Scientist: The target is siroheme decarboxylase from Planctomycetota: MDKIDSQILQELQYNFPLSERPYEVIAERLKISKEEIWNRVQMMLDNGIIRRMGASFDSNKLGFRSTLAAVSVAPDMVEHAAEIIGRFYEVTHSYLRNDVFNIWFTLIAIDDNRIEDILEQIRKSLSLERSEVLNLPMKRLFKLDARFCVP

The starting minibinder is: QKKKAYLFTTHRDDDGTLIIQVFDASEQPDRLSKEAFQDQIDEVIAFLRELMGNPKTRPRAKEVLKEIEELL

Predicted structure:
């Protein structure tokens, strides 16, 4: 973890902006791009640094946007589609279902515009119509510390 | 008149914390099978009931079940 990561953590924990676009505010404060903040925050979440610092970071409370997305692809395109979808760092979870919408994936991104950009890129790469892509916004997130339940 | 429709996912993070996410499918219920909703809801409820068997997790599991029942 370097100086920039520490500055971002200080903004997230002690000086979080009261703004509809908090990462744009933090980016201006630190004179770095919004994309750089996003990448650094995602790395700290992935390696557990944010969790280890004792703050309960909820991506929704940090202003990140979460959605469950799905695509409807022909069966012979499933492996190709999964590869394309998996290239996006914002994709946190993916799975197959036996349904018209047969590939499901979760996205966590800095804002709704980034989510829609990702979904549009996937749609175009797979030559899908807009009706073949779902975007289901997150309404609730629950956390349970299951370590007490698992001996 | 269309009902509210939700889709549930579950996963564990690196330290074993259970994450339950609820996604709003109310604007698109016709495009999703009933089985996609029911299987995930049943899995969530079954695990929360398991947590009810432990006094340390029972208060939080009970709170989460209550909030889920209010959504449904």
């Amino acid at each position: 973890m370097d100086k920039i990561d520490s500055q971002i953590l200080q903004e997230l924990q002690y000086n979080f902006p009261l703004s509809e676009r908090p990462y744009e505010v933090i980016a201006e404060r630190l004179k770095i791009s919004k994309e750089e903040i996003w990448n650094r925050v995602q790395m700290m979440l992935d390696n557990g640094i944010i969790r280890r610092m004792g703050a309960s970071f909820d991506s929704n409370k940090l202003g990140f946007r979460s959605t469950l997305a799905a695509v409807s692809v022909a069966p012979d395109m499933v492996e190709h589609a999964a590869e394309i979808i998996g290239r996006f760092y914002e994709v946190t979870h993916s799975y197959l279902r036996n349904d018209v919408f047969n590939i499901w994936f979760t996205l966590i991104a800095i804002d709704d515009n980034r989510i829609e950009d990702i979904l549009e890129q996937i749609r175009k790469s797979l030559s899908l119509e807009r009706s073949e892509v779902l975007n289901l916004p997150m309404k609730r997130l629950f956390k349970l510390d299951a370590r007490f339940c698992v001996p | 008149q269309k009902k509210k429709a939700y889709l549930f996912t579950t996963h564990r993070d690196d330290d074993g914390t259970l994450i339950i996410q609820v996604f709003d499918a109310s604007e698109q219920p016709d495009r999703l099978s009933k089985e996609a909703f029911q299987d995930q809801i049943d899995e969530v409820i079954a695990f929360l009931r398991e947590l009810m068997g432990n006094p340390k997790t029972r208060p939080r599991a009970k709170e989460v079940l209550k909030e889920i029942e209010e959504l449904l």

Colleague: All the structures and outcomes we discuss are computed, not measured, so real binding may differ.

Scientist: The first round edits the binder at L18E, in its second strand, and A61Y, in its second helix. What happens?

Colleague: The pair is predicted to bind worse, so the starting design remains the reference. E18 keeps the backbone hydrogen bond and side-chain contact with target L144, and Y61 meets L144 more fully than alanine does, but binder R60 loses touch with it. A charge beside that leucine may be unfavorable, or tyrosine may crowd the spot.

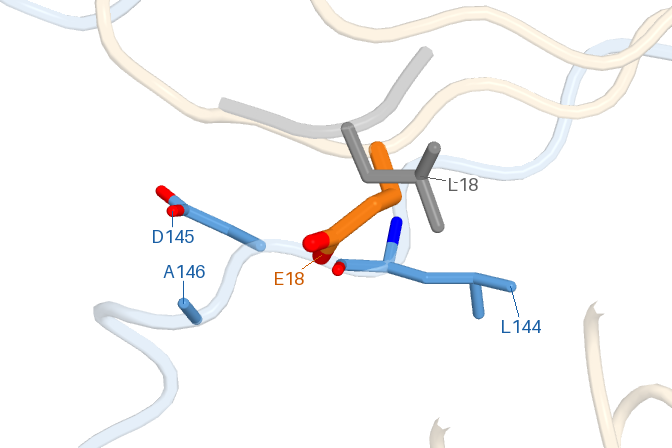
L18E near target L144, D145 and A146, with the old side chain gray, the new one orange and target residues blue. Here and below, any dashes link polar atoms that lie close in one sampled model; the description keeps to bonds found in a majority of the models.

Scientist: What about Q21E in the second strand, with R31K in the loop after it?

Colleague: Predicted binding is about the same. E21 lies against target M138 and L141, as glutamine does. K31 stays against target F101 and L134 but gives up arginine's hydrogen bond to the S131 backbone, which suggests that bond is dispensable.

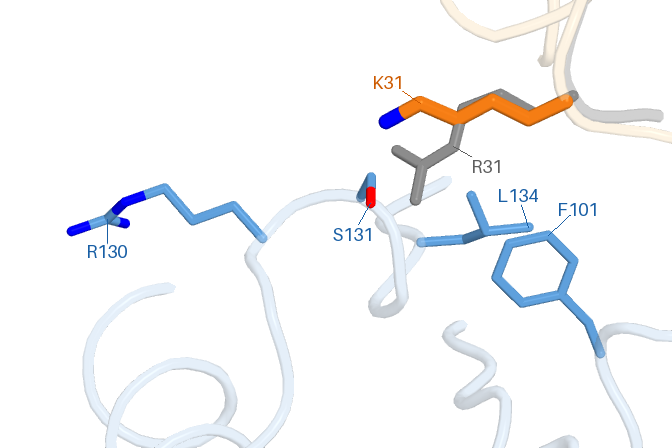
R31K near target F101, S131 and L134, with the old binder laid onto the new pose.

Scientist: And A36V in the first helix, with K56E in the loop between the helices?

Colleague: They come out level in silico. A36 only grazes target R97, whereas valine reaches D99 and W104, and binder D39 gains a salt bridge to R97. E56 loses lysine's faint contact with target F148. The added contacts bring no clear benefit, and the reference stands.

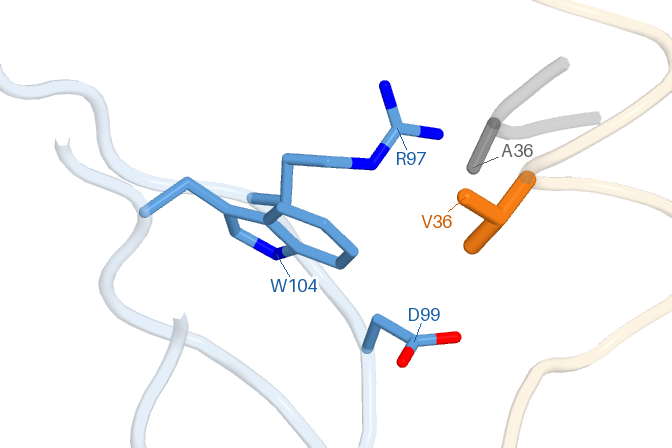
A36V beside target R97, D99 and W104.

Scientist: How do D15E, in the loop between the strands, and F23V, in the second strand, fare?

Colleague: They give a large predicted loss, with no reliable placement of the binder. In the reference, D15 forms a salt bridge with target R51, and F23 nestles among target T67, L68, L136, P137 and M138. Valine probably cannot fill that largely nonpolar site, though the longer acid at 15 could also contribute.

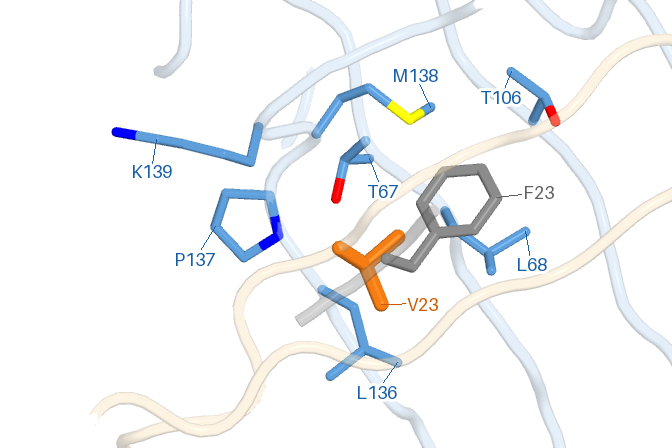
F23V among target T67, L68, L136, P137 and M138.

Scientist: Suppose R31K is paired with A36T.

Colleague: Expected affinity is essentially unchanged. Lysine again touches target F101 and L134, and this time S131, without the hydrogen bond. Threonine, like alanine, merely brushes target R97, so it adds little to the interface.

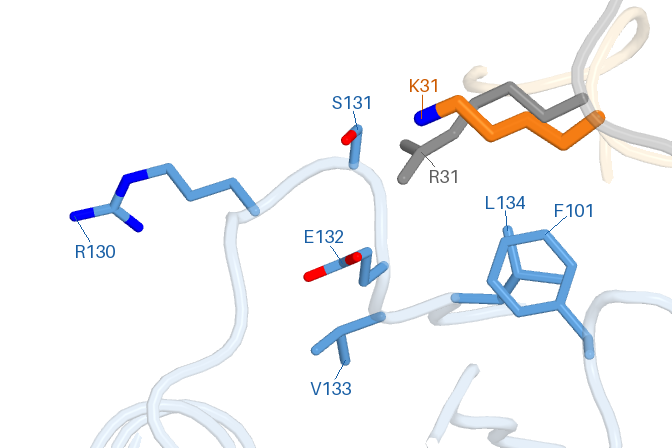
R31K near target F101, S131 and L134.

Scientist: What do A36I and L51F do, both in the first helix?

Colleague: This design is predicted to bind better and becomes the reference, so both edits carry forward. I36 reaches target R97, D99 and W104, and the salt bridge from binder D39 to R97 appears again. F51 trades leucine's contact with target C149 for L144 and A146. Larger hydrophobic side chains plausibly cover these patches better. Valine at 36 makes similar contacts without a gain, though, so we cannot credit isoleucine alone.

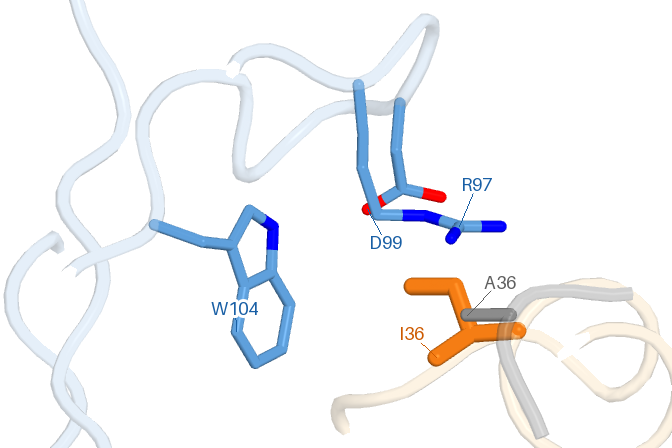
A36I beside target R97, D99 and W104.

Scientist: On that reference, what about L7M in the first strand, with Q21W?

Colleague: There is no clear predicted change. Methionine meets target L68, W104 and L136 just as leucine does, a reasonable exchange of one greasy side chain for another. Tryptophan touches the same target M138 and L141 as glutamine, so its bulk seems to be accommodated without being useful.

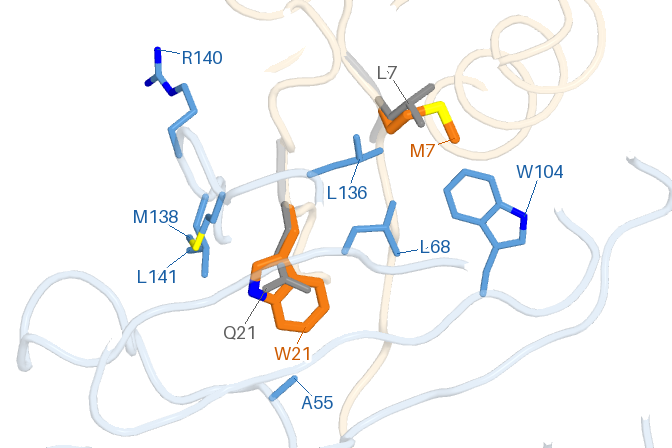
Q21W and L7M with target L68, W104, L136, M138 and L141.

Scientist: Next come F23Y and, in the second helix, I68R.

Colleague: Together they are expected to reduce affinity sharply. Y23 retains phenylalanine's neighbors, from target T67 to M138, while R68 abandons isoleucine's contact with target F142. Losing that nonpolar cover is a plausible cause, but tyrosine's hydroxyl may also be costly in a hydrophobic site.

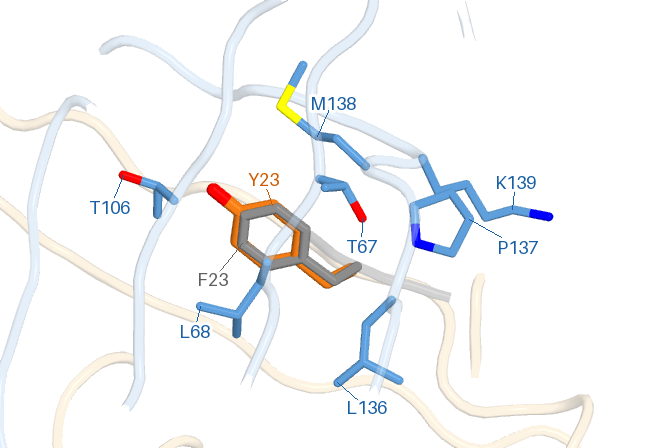
F23Y among target T67, L68, L136, P137 and M138.

Scientist: And Q21E together with F23L?

Colleague: That underperforms the reference in silico. Leucine holds target L68, L136 and M138 but misses T67 and P137. E21 lets go of target L141, and binder L7 and T9 lose target L68. Since Q21E is tolerated in an earlier pairing, suspicion falls on the missing ring at 23.

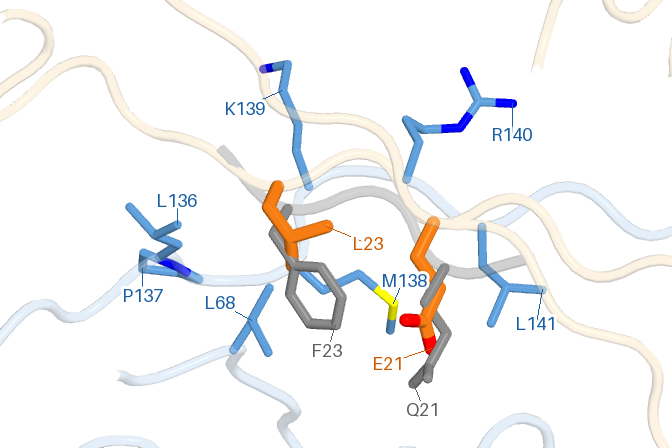
F23L and Q21E with target L68, L136, P137, M138 and L141.

Scientist: What happens with T9R in the first strand and E35P in the first helix?

Colleague: The design is predicted to bind much worse, and no trustworthy complex emerges. In the reference, T9 rests against target L68 and E35 only skims target R97. Arginine may be too long and charged for threonine's place, and proline, lacking a backbone NH, can disrupt a helix. Either could be responsible.

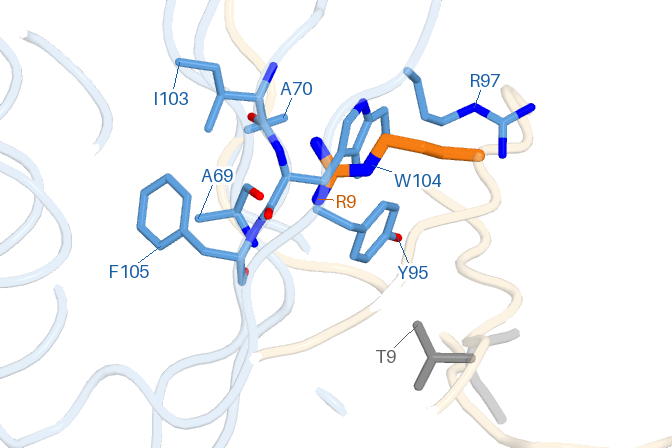
T9R near target Y95, R97 and W104, with the variant laid onto the earlier design's pose.

Scientist: How about L48K and A61R, one in each helix?

Colleague: They bring a large predicted loss. Both original residues lightly touch target L144, and neither replacement keeps a stable contact. The binder shifts, losing T9's contact with target L68 and E67's salt bridge to target R140. Long, charged side chains may disturb how the helices fit around that leucine, so even light contacts can mark sensitive positions.

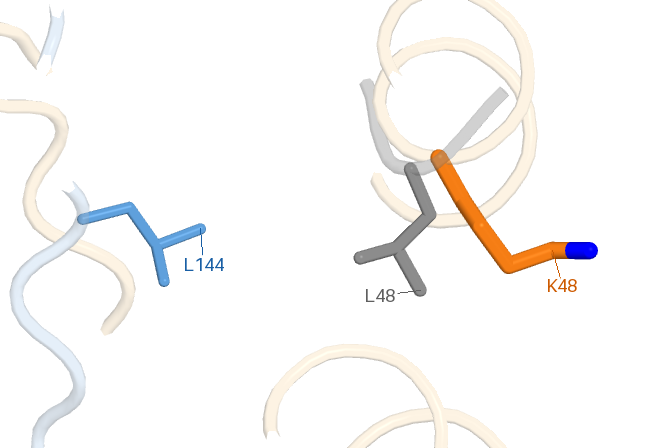
L48K near target L144.

Scientist: What about Q40F in the first helix and V64I in the second?

Colleague: These are expected to enhance affinity, and both enter the new reference. Q40 hardly reaches target Y95, but phenylalanine lies against Y95, R97 and W104, where aromatic rings and an arginine offer good partners for another ring. I64 keeps valine's contacts with target F142 and L144, with slightly more bulk. Binder T9 also gains target Y95, and binder E43 forms a salt bridge to R97. The contacts change more at 40, but the two edits' effects cannot be separated.

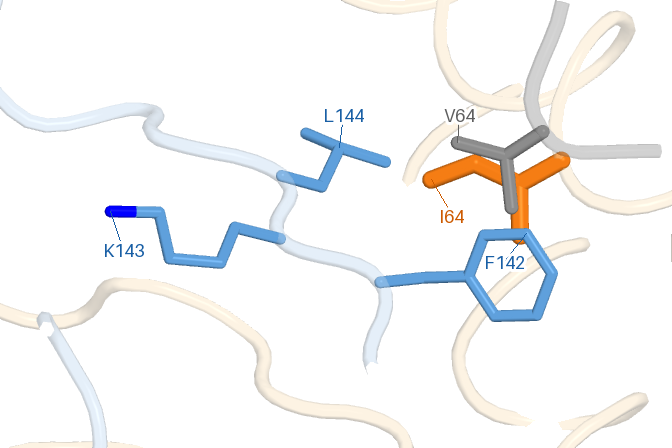
V64I beside target F142, K143 and L144.

Scientist: Now take L7K and H11L, both in the first strand.

Colleague: The pair badly underperforms in silico, leaving the binding arrangement uncertain. In the reference, L7 sits against target L68 and W104, and H11 hydrogen-bonds to target H93. Lysine would bring a charge into a greasy patch that accepts methionine, while leucine cannot make histidine's bond. Both changes may hurt.

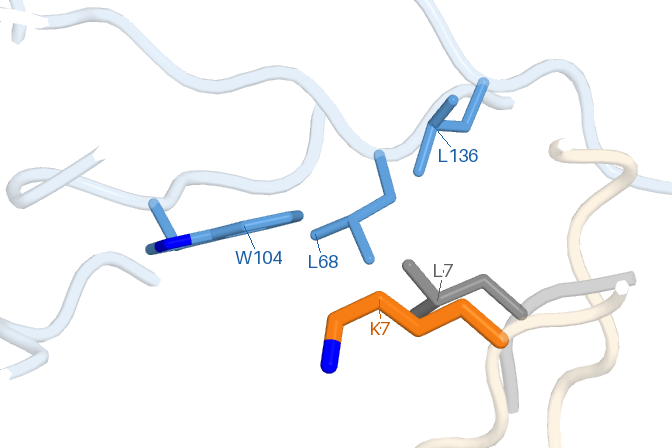
L7K beside target L68, W104 and L136.

Scientist: And Y6D in the first strand, with R31Y?

Colleague: The prediction is about even with the reference. D6 keeps tyrosine's contact with target K139 and adds a salt bridge. Y31 lies against target F101 and L134 but lacks arginine's hydrogen bonds to the S131 and V133 backbone. The effects may cancel, although the lysine variants also suggest that 31 is permissive.

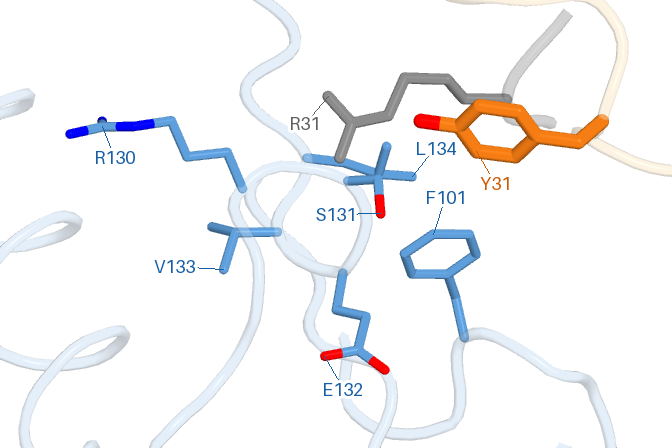
R31Y near target F101, S131, V133 and L134.

Scientist: What comes of T10V and I19Y, one in each strand?

Colleague: Neither a gain nor a loss is predicted. Valine, like the similarly shaped threonine, makes only glancing contact with target Y95. Tyrosine takes over isoleucine's contacts with target L141 and K143, so there seems to be room for a ring. Binder D15 loses a salt bridge to target R147 with no evident net cost.

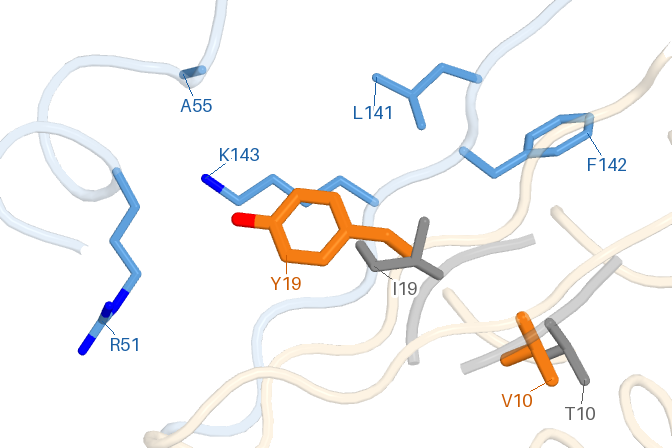
I19Y and T10V with target L141, F142 and K143.

Scientist: How do A25L, just after the second strand, and F51V compare?

Colleague: They are predicted to bind far worse. L25 still touches target L136, and V51 still touches target L144, so the local contacts explain little. Elsewhere, binder L7 and T9 lose target L68, and T9 also loses Y95. Extra bulk at 25 or too little at 51 might unsettle the fit.

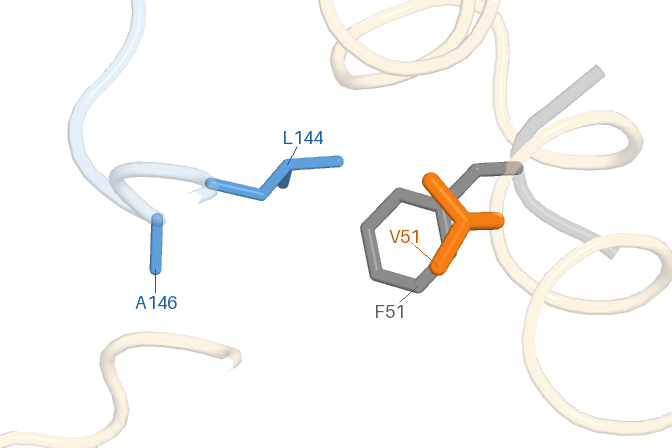
F51V beside target L144 and A146.

Scientist: What about S33A, just before the first helix, with I68T?

Colleague: That is another large predicted loss. Alanine cannot make serine's hydrogen bond to target D99, and the smaller, more polar threonine scarcely reaches target F142. Both replacements of binder I68 weaken that contact and accompany steep losses, which suggests it matters, though each comes with a second edit.

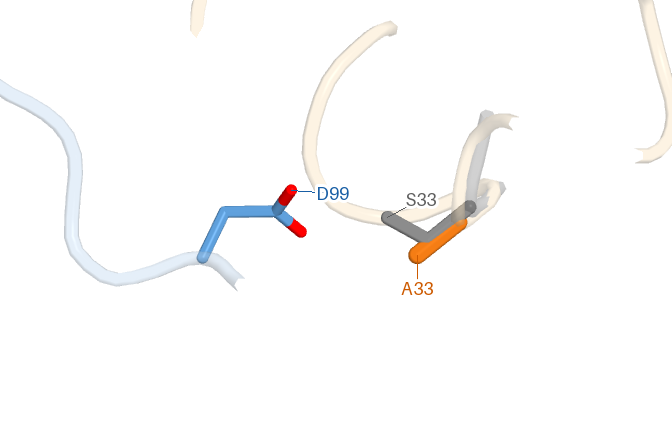
S33A beside target D99.

Scientist: And T9M with S33E?

Colleague: This pair is expected to reduce affinity. Methionine keeps target L68 and Y95 and adds T106, but glutamate forfeits the hydrogen bond to target D99 and puts one acid near another. Both replacements of S33 lose that bond, so serine may be valuable, although methionine could also be crowding its site.

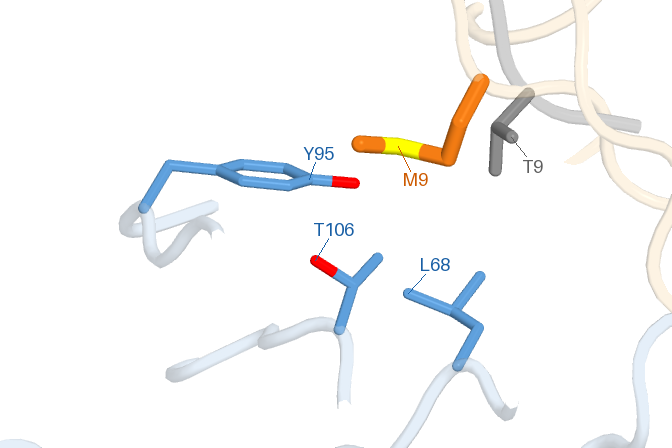
T9M among target L68, Y95 and T106.

Scientist: Which design comes out best overall?

Colleague: The one carrying A36I, L51F, Q40F and V64I. It is predicted to bind far better than the start, with a confidently modelled interface: QKKKAYLFTTHRDDDGTLIIQVFDASEQPDRLSKEIFQDFIDEVIAFLREFMGNPKTRPRAKEILKEIEELL

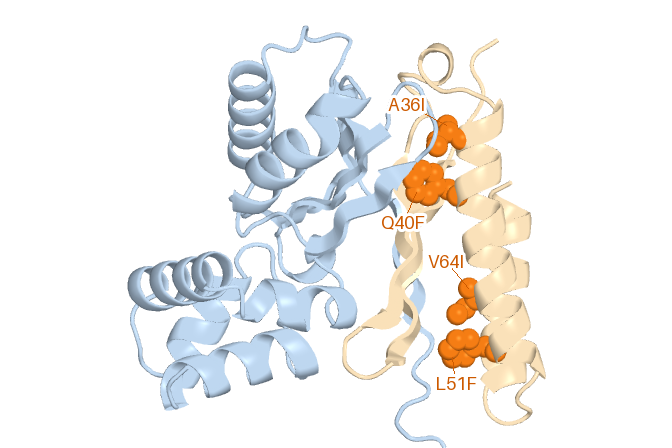
The whole final complex, with the target pale blue, the binder pale orange and side chains that differ from the start as orange spheres.

Scientist: So what does this target want from a binder?

Colleague: The predictions favor a strand, binder residues 18 to 24, that pairs through its backbone with target P137 to L144, with hydrophobic side chains on both sides. Binder F23 fills the site around target L68, L136 and M138, and leucine or methionine at 7 covers target L68 and W104. Binder I36 and F40 cover the patch around target Y95, R97 and W104, while binder F51, I64 and I68 shield target F142 and L144.

Among polar contacts, the favored design keeps binder S33 bonded to target D99 and binder H11 to target H93, and sets binder D39 and E43 against target R97. Binder positions 6, 10, 19, 21 and 31 appear more forgiving.

The predictions argue against replacing F23, shrinking F51, introducing charge at binder 7, 9, 18, 33, 48, 61 or 68, and placing proline in the first helix. Because the edits come in pairs, each of these preferences is an inference.